# A nanobody interface on a bacterial DUF5615 protein

The surface covered by the nanobody spanned helices, strands and loops of the target, a bacterial DUF5615 domain-containing protein. It was rich in glutamate, with basic and hydrophobic side chains interspersed. All structures and outcomes described here were computed, and none was measured in a laboratory.

Target sequence: MTVLLDENIPRKLKWRLIERGIEVVTVPEREWAGVKNGELLRRAEDEFDVLLTMDQGIEHQRNIASQALGIVIVVAPNNEYETLLPLVPEMEVALRQVKTGTVVFVVA

Starting nanobody: QVQLQESGGGLVQAGGSLRLSCAVSGITVSSASFYWYRQAPGKQRELVAIILRSGRKFYADSAKGRFTISRDNTKNTVYLQMDNLKPEDTAVYYCNAQIRVAEYWGQGTQVTVSS

Residues were numbered sequentially along each chain, without an antibody numbering scheme, and all mutations were in the binder. Each round was compared with the parent sequence, meaning the best design up to that point.

## CDR3 and CDR2 at the helical and strand surfaces

The first round introduced Q98G in CDR3. Gln98 had hydrogen-bonded to target Lys14 and Glu29 and rested against Trp15. Owing to Q98G, the complex was predicted to weaken greatly. No reliable binding pose emerged, probably because glycine offered neither a polar tip nor a side chain to cover the tryptophan.

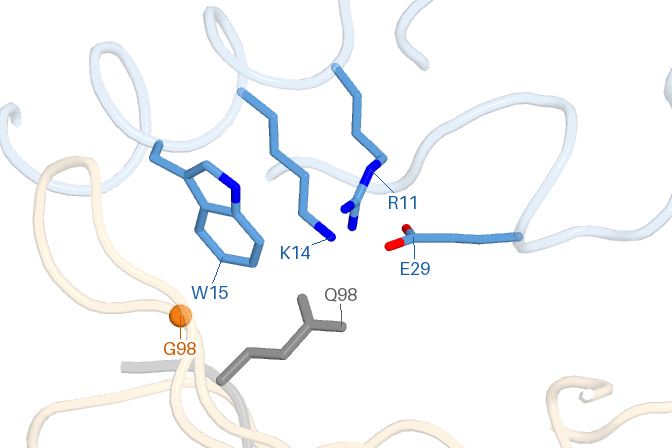
Q98G beside target Arg11, Lys14, Trp15 and Glu29, with the old side chain in gray, the new one in orange and target residues in blue. In every panel, a dashed line is a polar contact in that particular model; the discussion ignores those that don't recur across predictions.

S54F replaced a CDR2 serine that hydrogen-bonded to target Glu23 through both backbone and side chain. There was reason to expect weaker binding from this mutation. The variant could not be placed with confidence. Phenylalanine lacks the hydroxyl, and its ring may have been too bulky beside the glutamate.

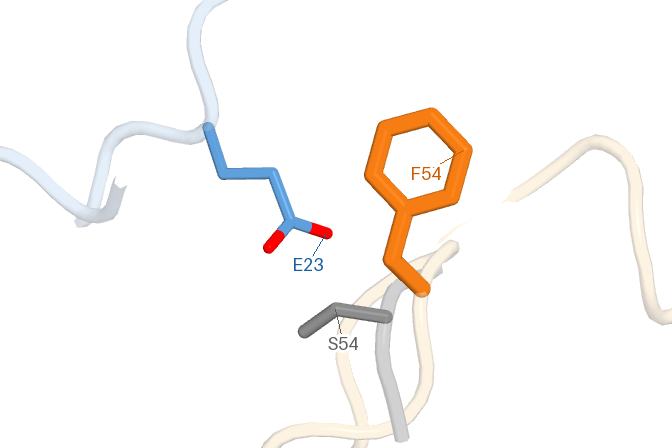
S54F near target Glu23.

R53P/F58P changed two CDR2 residues: Arg53, which made a backbone hydrogen bond to target Glu23, and Phe58, which lay against target Glu47 and Phe48. Next to the parent sequence, this variant was predicted to bind far worse. Its position on the target was uncertain. Proline restricts the backbone and has no amide hydrogen to donate, but the damage could not be divided between the two mutations.

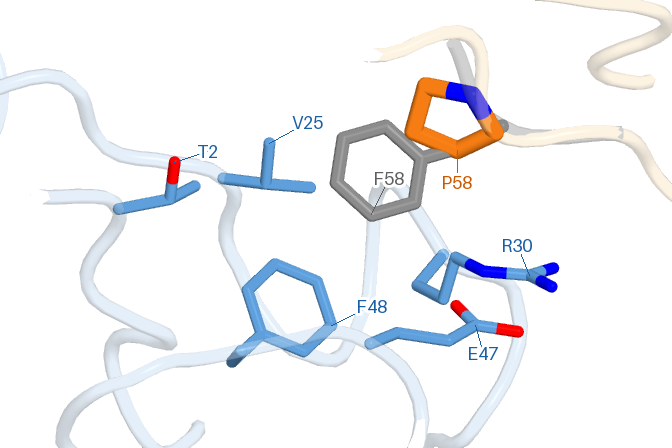
F58P laid onto the earlier design's pose, with target Val25, Arg30, Glu47 and Phe48.

L52T altered the CDR2 leucine that contacted target Thr2, Glu23 and Val25, all on strands. The computed verdict was a probable, large impairment. No dependable pose was found, suggesting that the shorter, more polar threonine could not cover this surface as leucine had.

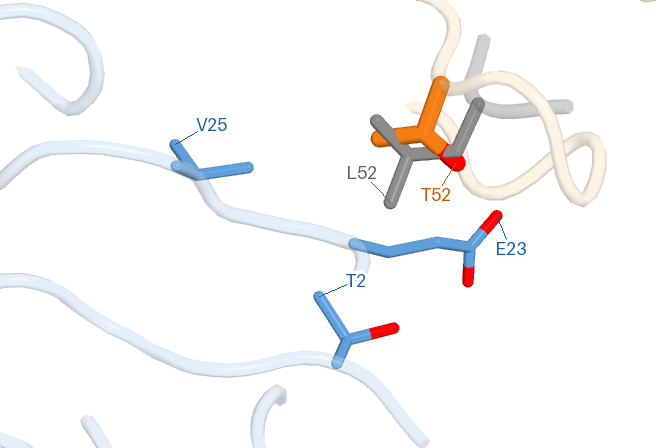
L52T near target Thr2, Glu23 and Val25.

## Contacts around Arg30, Trp15 and Glu23 of the target

Y59W exchanged a CDR2 tyrosine whose backbone hydrogen-bonded to target Arg30. With Y59W, the modelled complex held together about as before, and the parent sequence was retained. Trp59 kept the bond, as might be expected for a main-chain contact. A like-charge approach between binder Lys64 and target Arg30 disappeared without evident benefit.

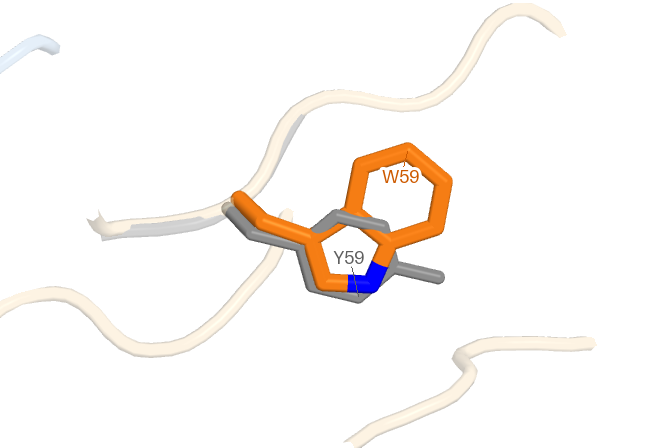
Y59W, with no target residue close enough to be drawn.

F58Q changed, on its own, the phenylalanine lying against target Glu47 and Phe48. The mutation was expected to make binding much weaker. The prediction settled on no clear pose. Together with the proline variant, this suggested a need for a large nonpolar face at position 58, which a flexible amide could not supply.

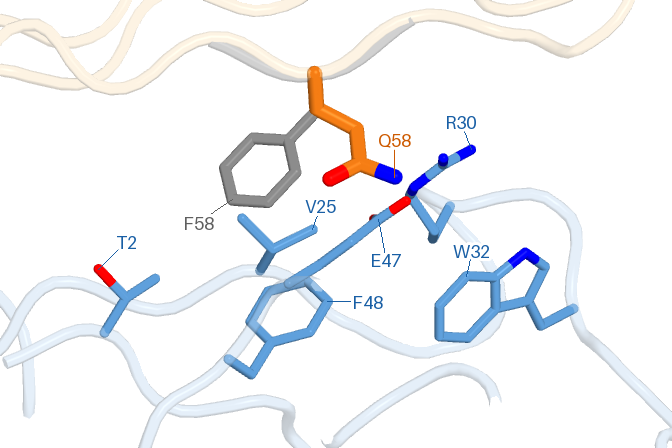
F58Q laid onto the earlier design's pose, with target Val25, Trp32, Glu47 and Phe48.

Q98E placed an acid at the glutamine that contacted target Lys14, Trp15 and Glu29. Relative to the parent sequence, the variant was predicted to bind about equally well, and it was not carried forward. Glu98 stayed against Trp15 and formed a salt bridge with Lys14, but it also brought a negative charge close to Glu29. Attraction and repulsion may have cancelled.

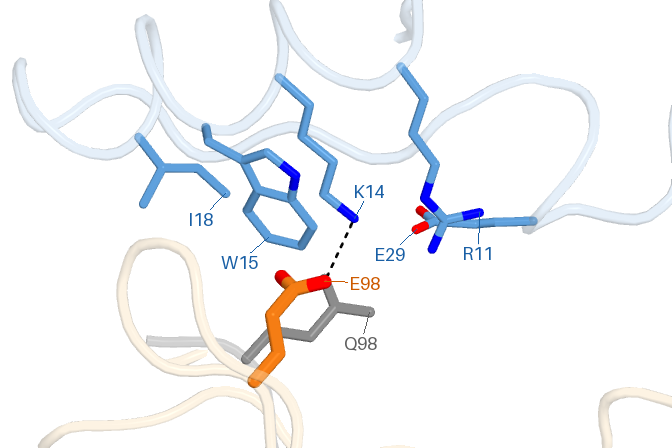
Q98E among target Arg11, Lys14, Trp15, Ile18 and Glu29.

S54E replaced the serine hydrogen-bonded to target Glu23. The prediction for S54E was a probable, severe impairment. No trustworthy pose remained. The mutation presumably exchanged a small hydrogen-bond donor for a longer carboxylate that Glu23 would repel.

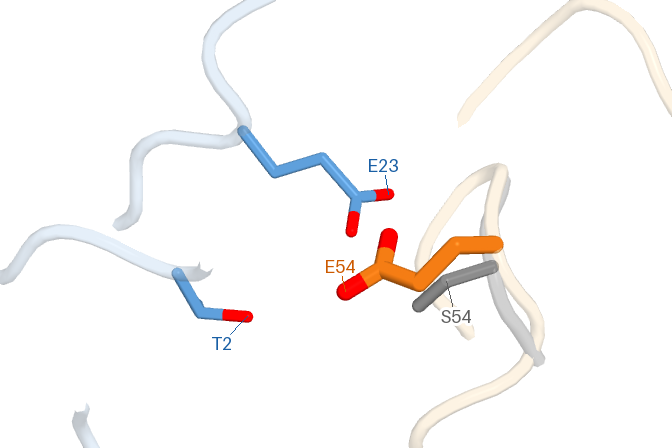
S54E laid onto the earlier design's pose, with target Thr2 and Glu23.

## The CDR2 loop

R53L/R56K replaced two arginines. Arg53 had bonded to target Glu23 through its backbone, while Arg56 had touched and hydrogen-bonded to target Thr2 and formed a salt bridge with Asp49. Owing to this pair, the complex was predicted to strengthen, and the variant became the parent sequence. Leu53 preserved the backbone bond, and Lys56 traded the arginine's contacts for a hydrogen bond to the backbone of target Glu47. These contacts did not readily explain the gain, and neither mutation could be credited alone.

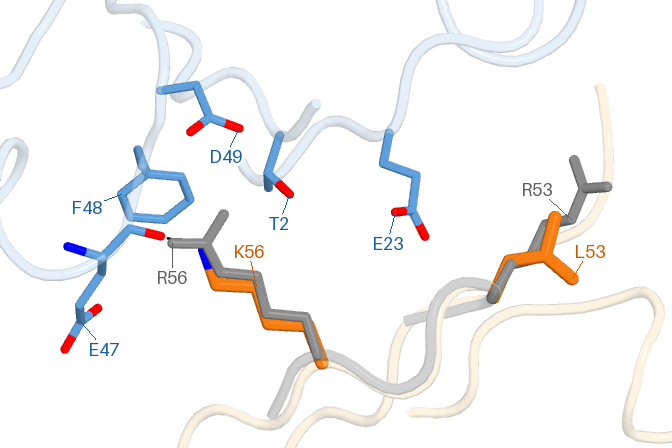
R53L/R56K with target Thr2, Glu23, Glu47, Phe48 and Asp49.

L53Y then changed the new leucine, whose contact was the backbone bond to target Glu23. There was reason to expect binding that was neither stronger nor weaker, so Leu53 stayed. Tyr53 made the same bond. Arginine, leucine and tyrosine had all supported it, implying that the main chain mattered most here.

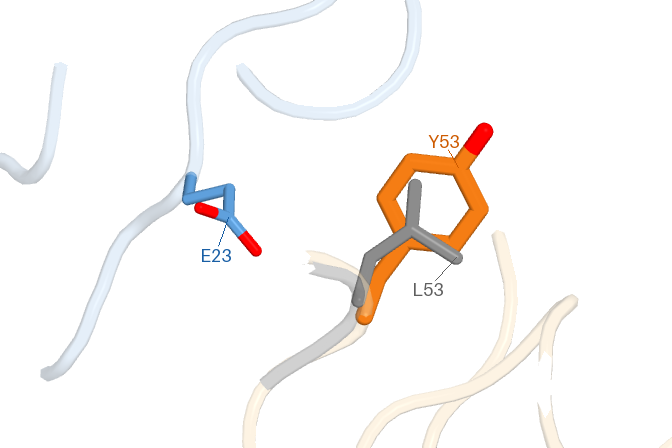
L53Y near target Glu23.

## CDR3 beside the target's Trp15

I99D altered a CDR3 isoleucine that had no steady contact with the target. Compared with the parent sequence, the variant was predicted to bind better, and it was adopted. Asp99 only grazed target Trp15 and Ile18. Elsewhere, binder Arg100 came to rest on target Glu19 and binder Ile50 on Val25, while binder Val101 left Trp15. The benefit may therefore have been indirect, through a shift in how the loop sat.

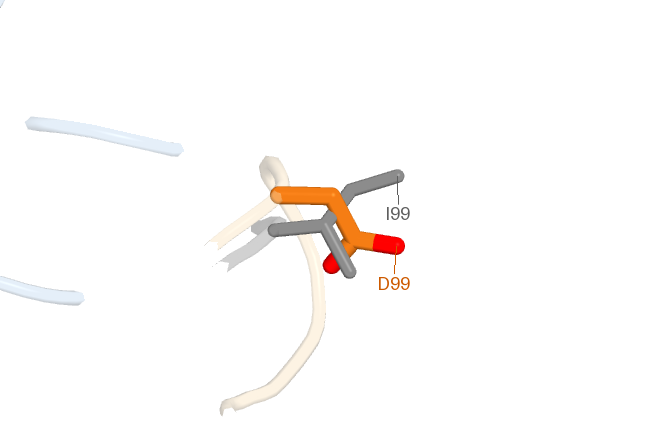
I99D, with no target residue near enough to be shown.

Q98D replaced the glutamine that, in this parent sequence, hydrogen-bonded to target Lys14 and lay on Trp15. The modelled effect was a probable impairment. Asp98 formed salt bridges with target Arg11 and Lys14, but it approached the like charge of Glu29 and no longer covered Trp15. Binder Ile50 also lost Val25. Since the longer glutamate had kept the tryptophan contact and been tolerated, reach seemed more valuable here than added ion pairs.

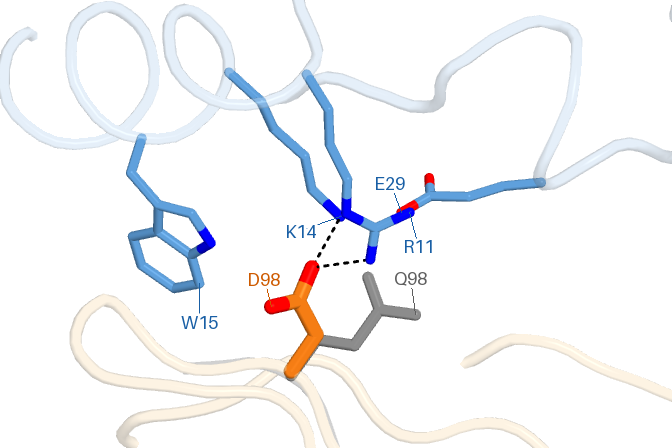
Q98D with target Arg11, Lys14, Trp15 and Glu29, the old binder being laid onto the new pose.

## CDR2 along the target's strands

S54G removed the side chain of the serine that bonded to target Glu23 through hydroxyl and backbone. As a result of S54G, the computed complex weakened. Gly54 retained only the backbone bond. Because glycine added neither bulk nor charge, the hydroxyl itself appeared to contribute, consistent with the phenylalanine and glutamate variants.

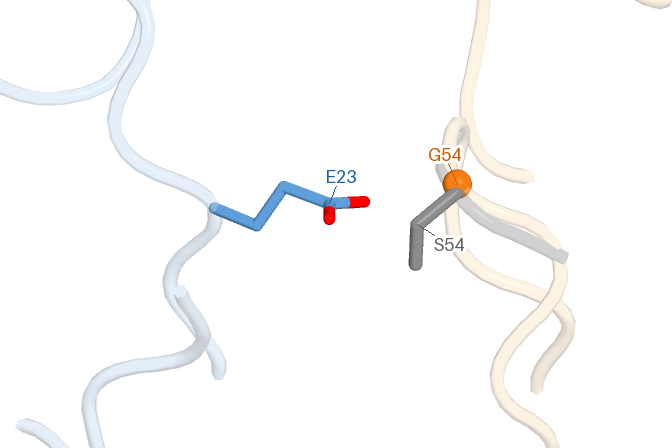
S54G near target Glu23.

L52G/K56G changed Leu52, which lay on target Glu23 and Val25, and Lys56, which bonded to the backbone of target Glu47. The pair was expected to make binding far weaker. No convincing pose was obtained. Loss of both side chains and a more flexible loop were plausible causes, although they could not be separated.

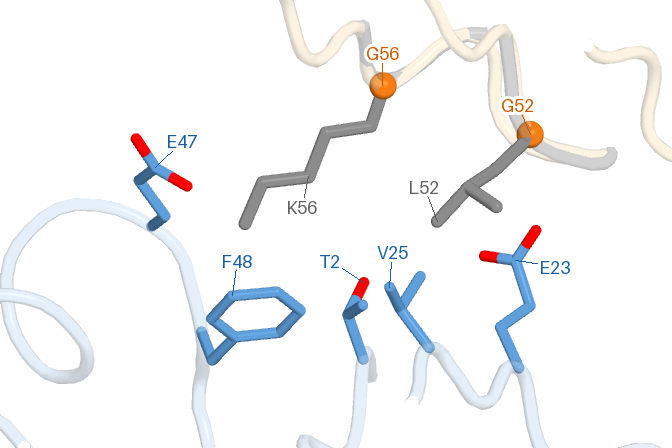
L52G/K56G laid onto the earlier design's pose, with target Thr2, Glu23, Val25, Glu47 and Phe48.

L52Q/K56Q put glutamine in place of the same leucine on target Glu23 and Val25 and the same lysine at Glu47. Next to the parent sequence, this variant was predicted to bind much worse. Its placement was unresolved, so side-chain length alone apparently did not suffice. The result fitted the need for a hydrophobic residue at position 52 suggested by L52T, though losing the lysine may also have mattered.

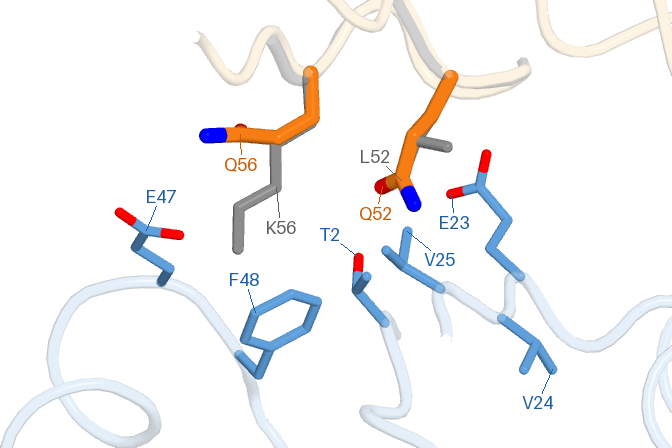
L52Q/K56Q laid onto the earlier design's pose, with target Thr2, Glu23, Val25, Glu47 and Phe48.

## The CDR loops around the target's helices

D99R/E103L removed two acids from CDR3. Asp99 had lightly brushed target Trp15 and Ile18, and Glu103 had formed a salt bridge with target Arg11 while resting on Trp15. The computed outcome was a probable, large impairment. The variant had no well-defined pose. A more positive loop may have been unwelcome near target Arg11 and Lys14, but neither mutation was tested alone.

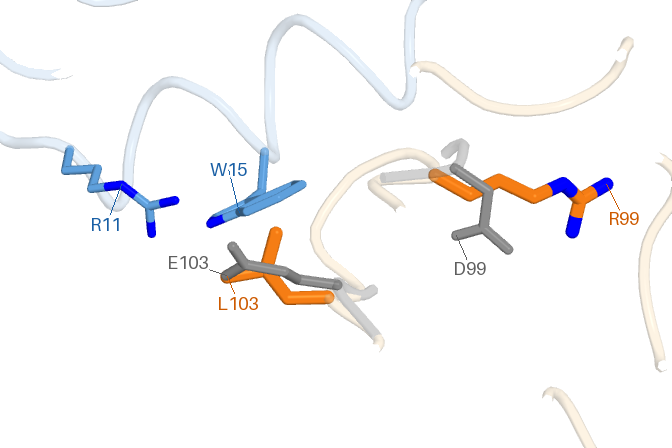
D99R/E103L laid onto the earlier design's pose, with target Arg11 and Trp15.

S33Y replaced a CDR1 serine that made only marginal contact with target Glu23. Owing to S33Y, the complex was predicted to strengthen greatly, and the variant became the parent sequence. Tyr33 lay against target Lys14, Trp15, Ile18 and Glu23 and hydrogen-bonded to Glu23 and the backbone of Val24. Its ring probably filled space that serine had left empty between helix and strand, with the hydroxyl anchoring it.

The surrounding contacts shifted as well. Binder Gln98 gained hydrogen bonds to target Trp15 and Glu29, and binder Arg100 settled on Trp15. The binder's Glu46 moved away from the like charge of target Glu31, its Ile50 left Val25, and its Glu103 gave up the salt bridge with Arg11.

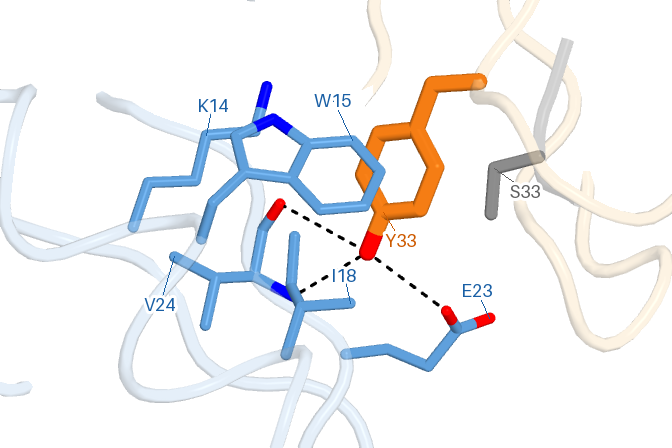
S33Y among target Lys14, Trp15, Ile18, Glu23 and Val24.

K56R/R100E changed Lys56, which touched target Thr2 and bonded to the Glu47 backbone, and Arg100, which lay on target Trp15 and formed a salt bridge with Glu19. There was reason to expect weaker binding, and the parent sequence was kept. Arg56 retained the Glu47 bond and hydrogen-bonded to Thr2, which binder Phe58 now also touched. Glu100 stayed on Trp15 and paired with target Arg16, but sat close to the like charge of Glu19. That repulsion was a plausible cause, although a cost from restoring Arg56 could not be excluded.

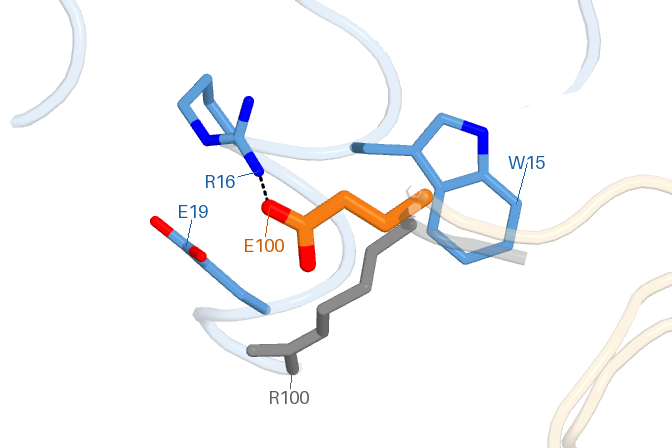
R100E near target Trp15, Arg16 and Glu19.

## The complete interface

The best design carried S33Y/R53L/R56K/I99D. It was predicted to bind far better than the starting nanobody, and its interface was modelled with confidence.

Final nanobody: QVQLQESGGGLVQAGGSLRLSCAVSGITVSSAYFYWYRQAPGKQRELVAIILLSGKKFYADSAKGRFTISRDNTKNTVYLQMDNLKPEDTAVYYCNAQDRVAEYWGQGTQVTVSS

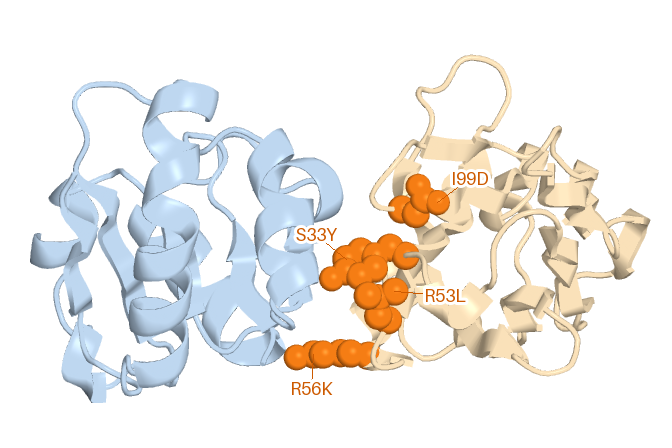
The whole final complex, with the target in pale blue, the binder in pale orange and side chains that differ from the start as orange spheres.

## What the target wants from a binder

On the helical side, the predictions favored tyrosine at binder position 33, packed against target Lys14, Trp15 and Ile18 and bonded to Glu23 and Val24. Position 98 suited a polar side chain long enough to reach Trp15, either glutamine or glutamate. Aspartate was preferred to isoleucine at 99, and the favored design kept Arg100 opposite target Glu19.

In CDR2, the predictions favored hydrophobic leucine at 52 over target Val25, small hydroxyl-bearing serine at 54 beside Glu23, and aromatic phenylalanine at 58 against Glu47 and Phe48. Lys56, which arrived together with Leu53, bonded to the Glu47 backbone. Positions 53 and 59 bound through their main chains and tolerated other large side chains. Binder Tyr35, bonded to target Lys14 and Glu29, and framework Leu47, against target Glu31, also contributed contacts but were never varied.

The predictions disfavored polar or very small replacements at 52 and 58, loss of the serine at 54, and shortening of the side chain at 98. Paired prolines in CDR2 and the joint removal of the CDR3 acids were also unfavorable. A new salt bridge brought no predicted gain in any variant where it also placed an acid beside one of the target's glutamates.